A phenylalanine near the N terminus stood out in this site, because it lay on a strand yet met two of the nanobody's loops. The target was a plasmid stabilization protein from the Microgenomates group. All structures and binding effects here were computed, and only experiments could confirm them.

Target sequence: MITVNFHKSFLKSYGKRIKNNQKLKLQAIDRVELFKTDRSNSLLKDHPLTGKKQGLRAFSITGDVRIVYHFVSDDFVEFLDIGSHNQVD

Starting nanobody (VHH): QLQLVESGGGLVQPGGSLRLSCEASGFVSESDITAWYRQAPGKQRELVAFIYLFDYTKYADSVKGRFTISRDNAKNTVYLQMNSLRPEDTAIYYCAKGSLLRAGSGLDYWGKGTPVTVSS

A model of the two together, with the target as the first chain:
């Protein structure tokens, strides 16, 4: 099972974009639980990022909203950003 | 090793208030669930409230509107503010931590409990 901590940048983006949208908040909770238990699940579309964000990864919350993260260690990740593909890419 | 220490319990009159604290020592993940449970003599342990990812919270029906769960991540502490206390709130209150919302039975760490007595 993957352990998750939040970088300050993630908390800022979450507060700005997600916090006051109750439906999206619940969708984010559900996807983060799936991520922690089954990161290979096809709904997540988990993938490495390229270019300026090389070394980072992303997975989907909805069709447009995603979380950007990186591994701190094998089963420990830090969430860095959350938002639409235009906001986080 | 994660250890949980509850505090703030005691004797209080009906209608009174207490604030329970659950302080974690050791590594704490921000994706953890923290729950308050209580157990009265001769009864099964029951969920009181939990707080989870993104400050998602839930309360037992018997405490809604009277109890509030909150946290201070800088202090690795979760609080239970208990207002308008009733004799039926008398119990040992336990703090617990786990990894998943669905897995209430998957709470991996438990405190020793703090007794609360509401006497009339």
């Amino acid at each position: 099972m993957i352990t998750v901590n939040f970088h300050k940048s993630f908390l800022k983006s979450y507060g700005k974009r997600i916090k006051n949208n109750q439906k999206l908040k619940l969708q984010a909770i559900d996807r983060v639980e799936l991520f922690k238990t089954d990161r290979s699940n096809s709904l997540l579309k988990d993938h490495p990022l390229t270019g300026k964000k090389q070394g980072l990864r992303a997975f989907s919350i909805t069709g447009d909203v995603r979380i950007v993260y990186h591994f701190v260690s094998d089963d420990f990740v830090e969430f860095l950003d959350i938002g639409s593909h235009n906001q986080v890419d | 090793q994660l250890q949980l220490v509850e505090s703030g319990g005691g004797l209080v009159q009906p209608g009174g208030s207490l604030r329970l604290s659950c302080e974690a020592s050791g590594f704490v993940s921000e994706s953890d669930i923290t729950a308050w449970y209580r157990q009265a003599p001769g009864k099964q342990r029951e969920l009181v409230a939990f707080i989870y990812l993104f400050d998602y919270t839930k309360y037992a029906d018997s405490v809604k509107g009277r109890f509030t769960i909150s946290r201070d991540n800088a202090k690795n502490t979760v609080y239970l503010q208990m207002n308008s206390l009733r004799p039926e709130d008398t119990a040992i209150y336990y703090c617990a931590k786990g990894s998943l919302l669905r897995a209430g039975s998957g709470l991996d760490y438990w405190g020793k409990g703090t007794p609360v007595t509401v006497s009339s």

Numbering runs sequentially along each chain, not by an antibody scheme. At the start, the binder's CDR1 followed the target strand from T3 to F6. CDR2 laid Y52, L53, F54 and Y56 across a largely helical surface around target I29, while CDR3 met target M1, E33, K36 and T37. Each trial was made on the best design so far, the incumbent, and compared with it.

## Trial 1: position 55

D55→G was expected to reduce affinity greatly. This CDR2 aspartate had only grazed target K25, yet the glycine variant could not be placed reliably. So slight a contact hardly explained the loss; glycine may have loosened the loop that presented its aromatic neighbours.

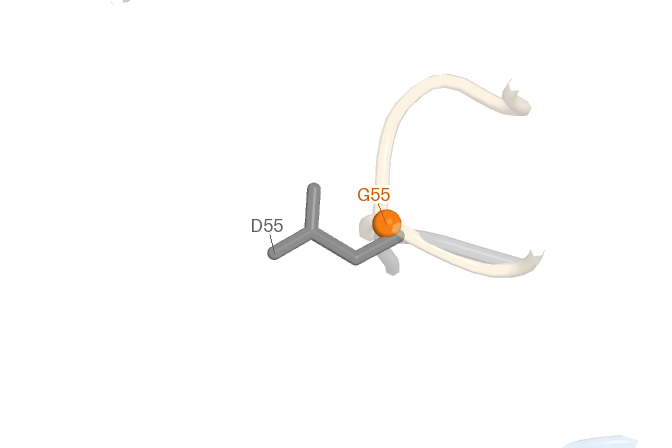
D55→G laid onto the earlier pose, with old in gray, new in orange and no target residue (blue in other close-ups) near enough to draw. These views use one predicted model apiece and draw its polar contacts as dashes; the description keeps to bonds found in a majority of the models.

## Trial 2: position 30

E30→D made binding more likely, by the model, and was carried forward. The CDR1 glutamate had rested against target N5 and F6, its backbone hydrogen-bonded to N5. Aspartate kept those contacts and added hydrogen bonds from its backbone to that of target V4 and from its side chain to the backbone of F6. Being a methylene shorter probably let the carboxylate fit against the strand's edge.

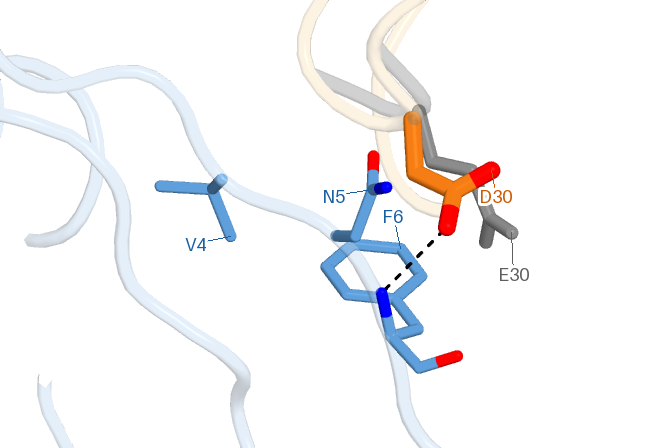
E30→D with target V4, N5 and F6.

## Trial 3: position 107

L107→M was expected to enhance affinity and joined the incumbent. Neither side chain at this CDR3 position made lasting contact with the target, so the interface offered no explanation. An effect on how the loop settled was possible.

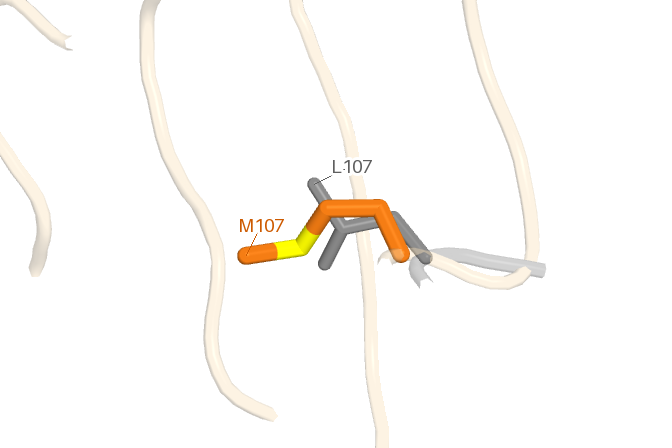
L107→M, with no target residue close enough to draw.

## Trial 4: positions 54 and 102

With F54→L + R102→G, the model made binding far less likely. The binder's F54 ring had nestled among target F6, F10, Y14, K25, A28 and I29, while R102 in CDR3 had just brushed E33 and T37. No dependable arrangement emerged afterwards. Lost aromatic packing or a more flexible CDR3 could each have contributed.

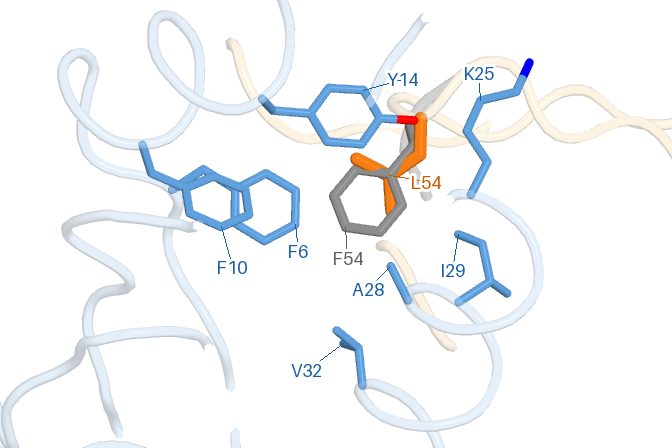
F54→L among target F6, F10, Y14, K25, A28, I29 and V32.

## Trial 5: position 102

R102→S alone was expected to reduce affinity sharply. Serine did not keep the arginine's faint contact with target E33 and T37. Nearby, the binder's S99 and L100 both left target M1, and S99 lost its backbone hydrogen bond to K36. Arginine therefore seemed to help position CDR3 despite touching little itself.

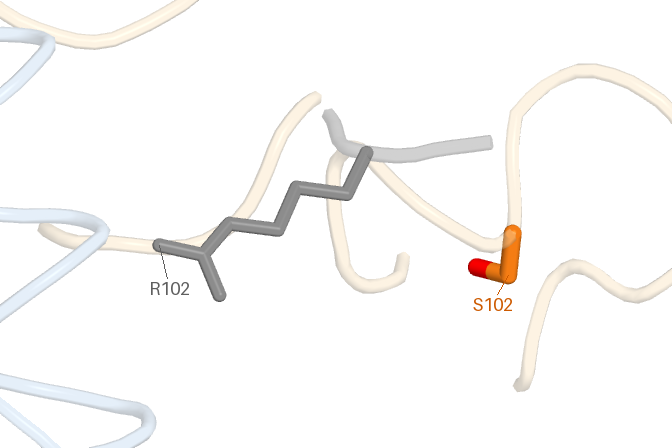
R102→S, with the old binder laid onto the new pose and no target residue near enough to draw.

## Trial 6: positions 30 and 102

D30→N + R102→S left the design much less likely to bind, by the model. The amide removed a charge from the residue bonded to the target strand, and no trustworthy complex was predicted. Since the serine edit had already been costly alone, asparagine's share remained unknown.

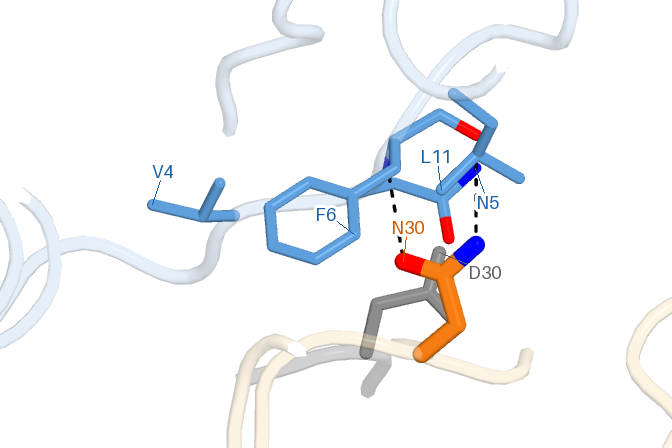
D30→N with target V4, N5, F6 and L11.

## Trial 7: position 31

S31→E was expected to reduce affinity by a wide margin. The binder's serine had sat between target V4 and K36, pairing backbones with the first and hydrogen-bonding to the second. The variant found no convincing placement. Glutamate might seem a natural partner for lysine, but there was probably too little room.

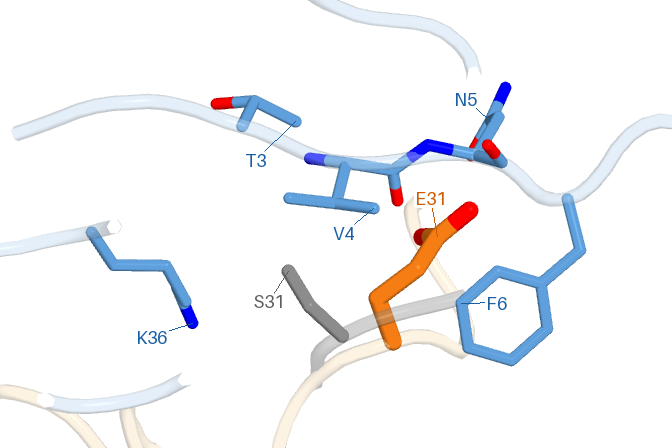
S31→E laid onto the earlier pose, beside target T3 to F6 and K36.

## Trial 8: position 54

By the model, F54→M made binding far less likely. The ring had filled the hydrophobic hollow around target F6, F10 and Y14, and with methionine the binding mode became uncertain. This single edit suggested that a greasy but flexible chain could not replace a broad, rigid ring.

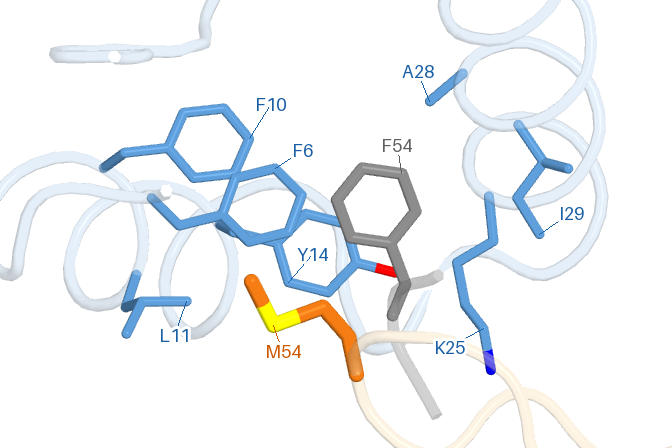
F54→M with surrounding target residues, including F6, F10, Y14 and I29.

## Trial 9: positions 56 and 100

A large reduction in affinity was expected from Y56→I + L100→F. The binder's Y56 had covered target L26 and I29, and its L100 had fitted against M1, E33 and T37. The variant could not be positioned with confidence. One edit shrank a side chain and the other enlarged one, so either a gap or crowding was plausible.

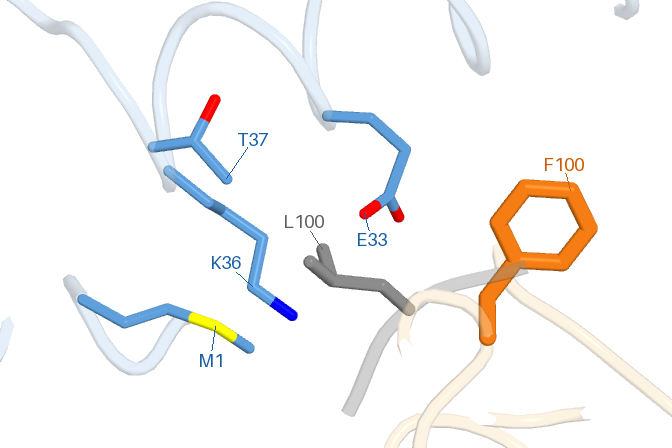
L100→F with target M1, E33, K36 and T37.

## Trial 10: position 30

D30→Q was less likely to bind, by the model. Glutamine reproduced the aspartate's hydrogen bonds and packing along target V4, N5 and F6, so the contacts did not explain the drop. Its extra length or missing charge may have made the same arrangement less favourable.

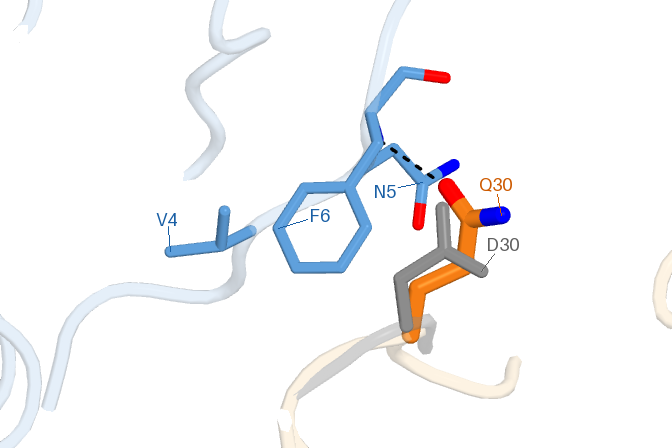
D30→Q beside target V4, N5 and F6.

## Trial 11: positions 28 and 33

V28→I + I33→L was expected to enhance affinity, and both edits were kept. The binder's V28 had skimmed target N5, but neither new CDR1 residue, nor the old I33, held a steady contact. Instead, binder F27 exchanged target T3 for N5, and S29 gave up its hydrogen bond to the V4 backbone. The pair may have reseated the loop, though neither edit could be credited alone.

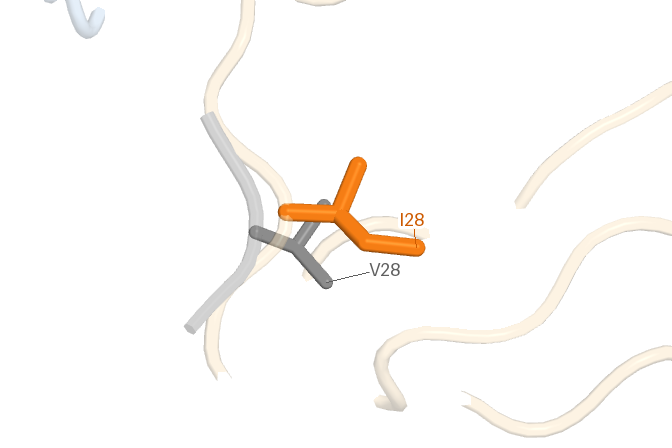
V28→I, with no target residue within drawing distance.

## Trial 12: positions 30 and 102

D30→N + R102→Y was expected to reduce affinity greatly. Asparagine preserved the aspartate's strand contacts, although binder F27 parted from target N5. In the incumbent, R102 by now formed a salt bridge with target E33; tyrosine still lay against E33 and bonded to it through its backbone, but could not pair charges. That loss was a plausible cause, though not separable from the edit at 30.

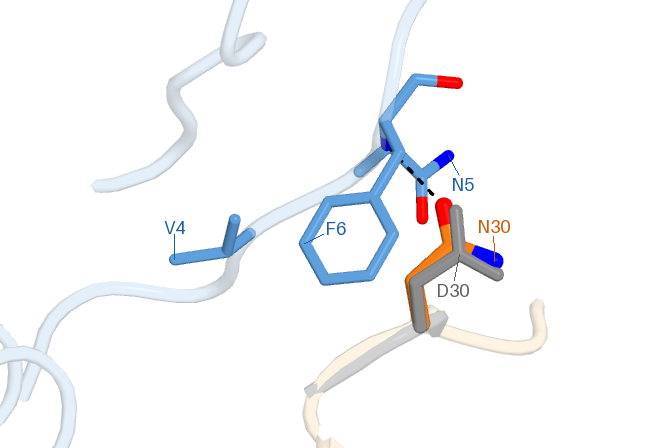
D30→N against target V4, N5 and F6.

## Trial 13: position 30

Binding became much less likely, by the model, with D30→Y. Tyrosine touched target N5, F6 and L11 but made none of the aspartate's hydrogen bonds. Binder S29 regained its bond to the target V4 backbone, while L53 lost contact with F6. Added bulk apparently made a poor trade for polar pairing with the strand.

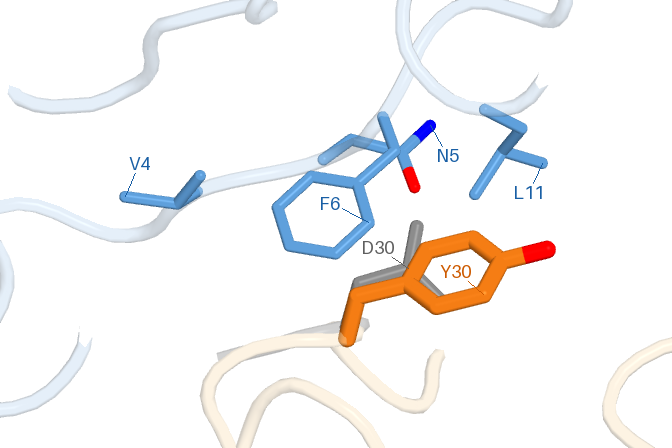
D30→Y with target V4, N5, F6 and L11.

## Trial 14: positions 99 and 102

S99→D + R102→D was expected to reduce affinity steeply. The binder's D99 retained the serine's contact with target M1 and backbone bond to K36, whereas D102 lost the salt bridge to E33 and disengaged. Acidic residues near that glutamate were probably repelled, but the cost could not be divided between the edits.

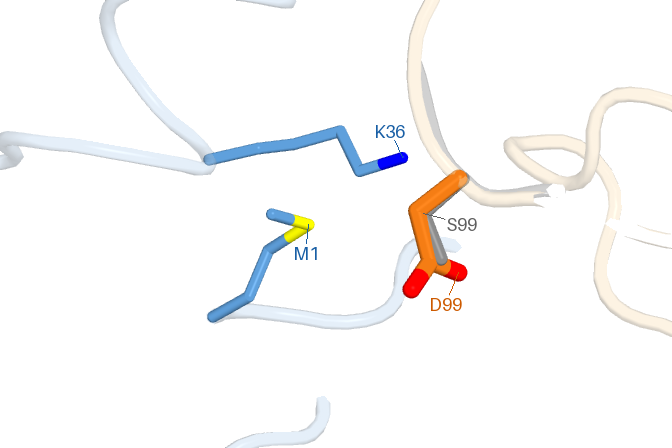
S99→D with target M1 and K36.

## Trial 15: positions 27 and 56

The model rated F27→D + Y56→R far less likely to bind. The binder's F27 had leaned on target N5 and F76, and Y56 on L26 and I29. With both rings replaced by charges, no reliable complex emerged. Burying a charge against nonpolar side chains is costly, which could have mattered at either patch.

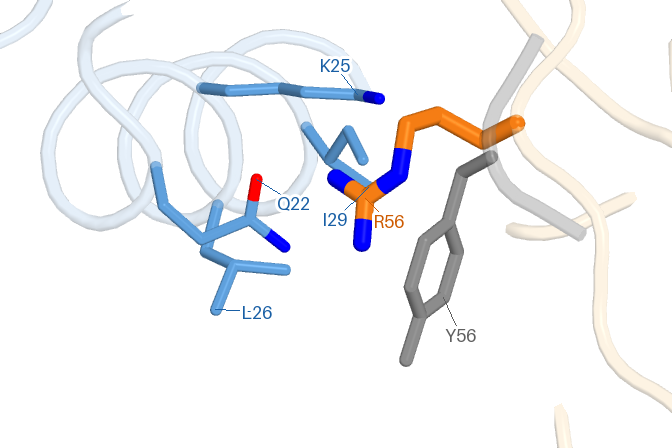
Y56→R laid onto the earlier pose, near target Q22, K25, L26 and I29.

## Trial 16: position 52

Y52→D was expected to reduce affinity severely. This CDR2 tyrosine had both covered target I29 and hydrogen-bonded to E33, and without it the binder had no well-defined placement. Aspartate probably failed at both jobs, offering little nonpolar surface and bringing a like charge towards the glutamate.

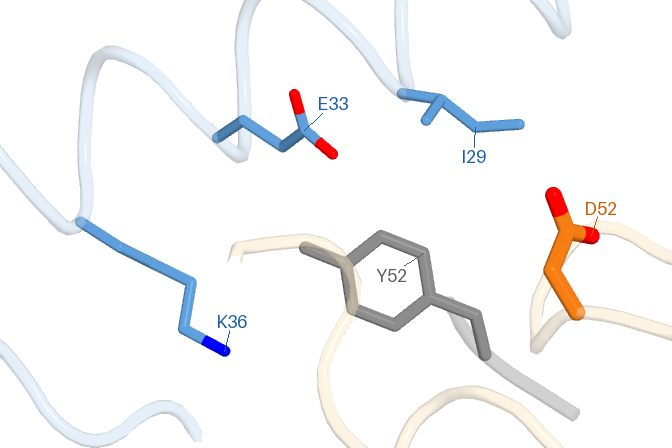
Y52→D with target I29, E33 and K36.

## Trial 17: position 30

D30→R made the design far less likely to bind, by the model. Arginine held none of the aspartate's contacts, and the disruption spread: binder S31 lost its backbone bonds to target V4 and K36, and F27 left N5. A long, positive side chain seemed to pry CDR1 off the strand.

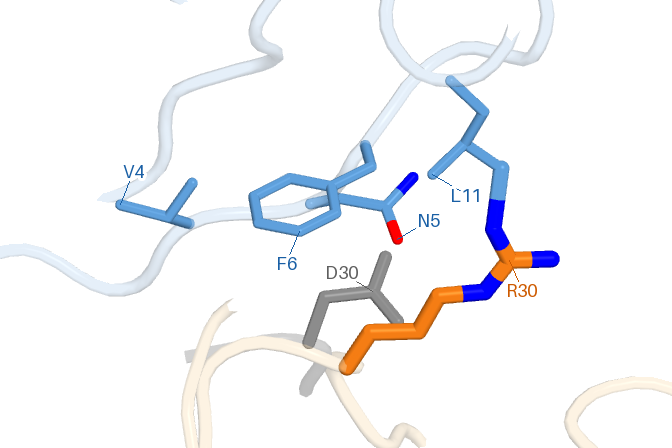
D30→R near target V4, N5, F6 and L11.

## Trial 18: positions 29 and 100

S29→M + L100→N was expected to bring a large reduction in affinity. The binder's S29 had only lightly met the target strand, and methionine gained no hold there. N100 kept target E33 but lost the leucine's contacts with M1 and T37, while binder F27 again left N5. Packing thinned in both loops, so either edit could have been responsible.

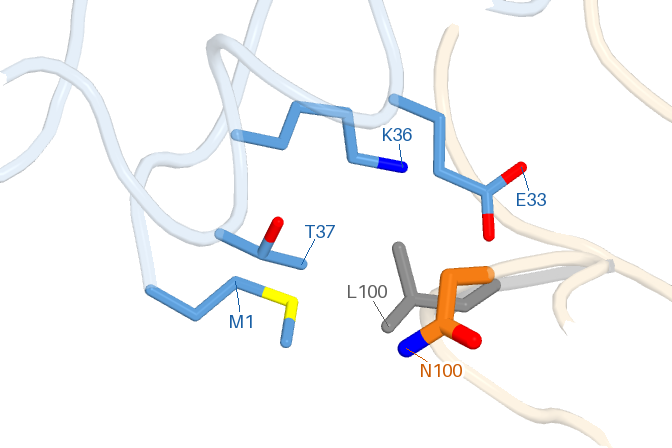
L100→N with target M1, E33, K36 and T37.

## Trial 19: position 54

F54→I was much less likely to bind, by the model. Isoleucine reached target F6, F10, L11 and Y14, but gave up the incumbent's contacts with K25, A28, I29 and V32, including a backbone bond to K25. Binder F27 also lost target N5. Binder D55 gained a hydrogen bond to target Y14 and a salt bridge with K25, which did not compensate. Of the side chains tried, apparently only phenylalanine spanned the hollow well.

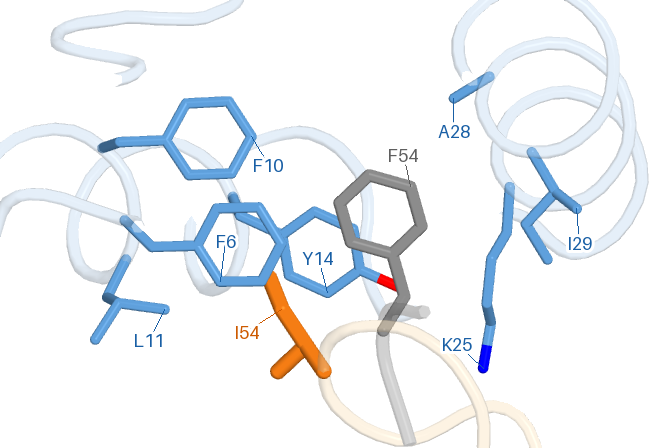
F54→I among target F6, F10, L11, Y14, K25, A28 and I29.

## The resulting design and the target's preferences

The best design was the incumbent from trial 11, carrying V28→I + E30→D + I33→L + L107→M. By the model it was far more likely to bind than the start, and its interface was predicted with confidence.

Final sequence: QLQLVESGGGLVQPGGSLRLSCEASGFISDSDLTAWYRQAPGKQRELVAFIYLFDYTKYADSVKGRFTISRDNAKNTVYLQMNSLRPEDTAIYYCAKGSLLRAGSGMDYWGKGTPVTVSS

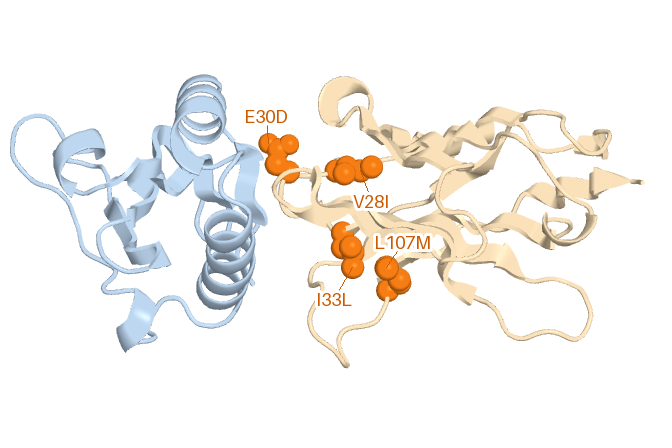
The whole final complex, with the target pale blue, the binder pale orange and side chains that differ from the start as orange spheres.

Along the target's V4 to F6 strand, the predictions favoured compact polar residues in CDR1: aspartate at 30 to bond with the exposed backbone, and serine at 31 beside target K36. In CDR2 they favoured phenylalanine at 54 to span the hydrophobic hollow, and tyrosine at 52 to bridge target I29 and E33. In CDR3 they favoured arginine at 102, which ended up paired with target E33.

The binder's F27, L53, Y56 and L100 completed the packing, though L53 was never edited and the others were changed only in pairs. Conservative hydrophobic edits with no steady target contact, at 107 and jointly at 28 and 33, also improved the prediction.

The predictions argued against long or bulky side chains at binder position 30, glutamate at 31, aspartate at 52, nonaromatic replacements at 54, glycine at 55 and giving up the arginine at 102.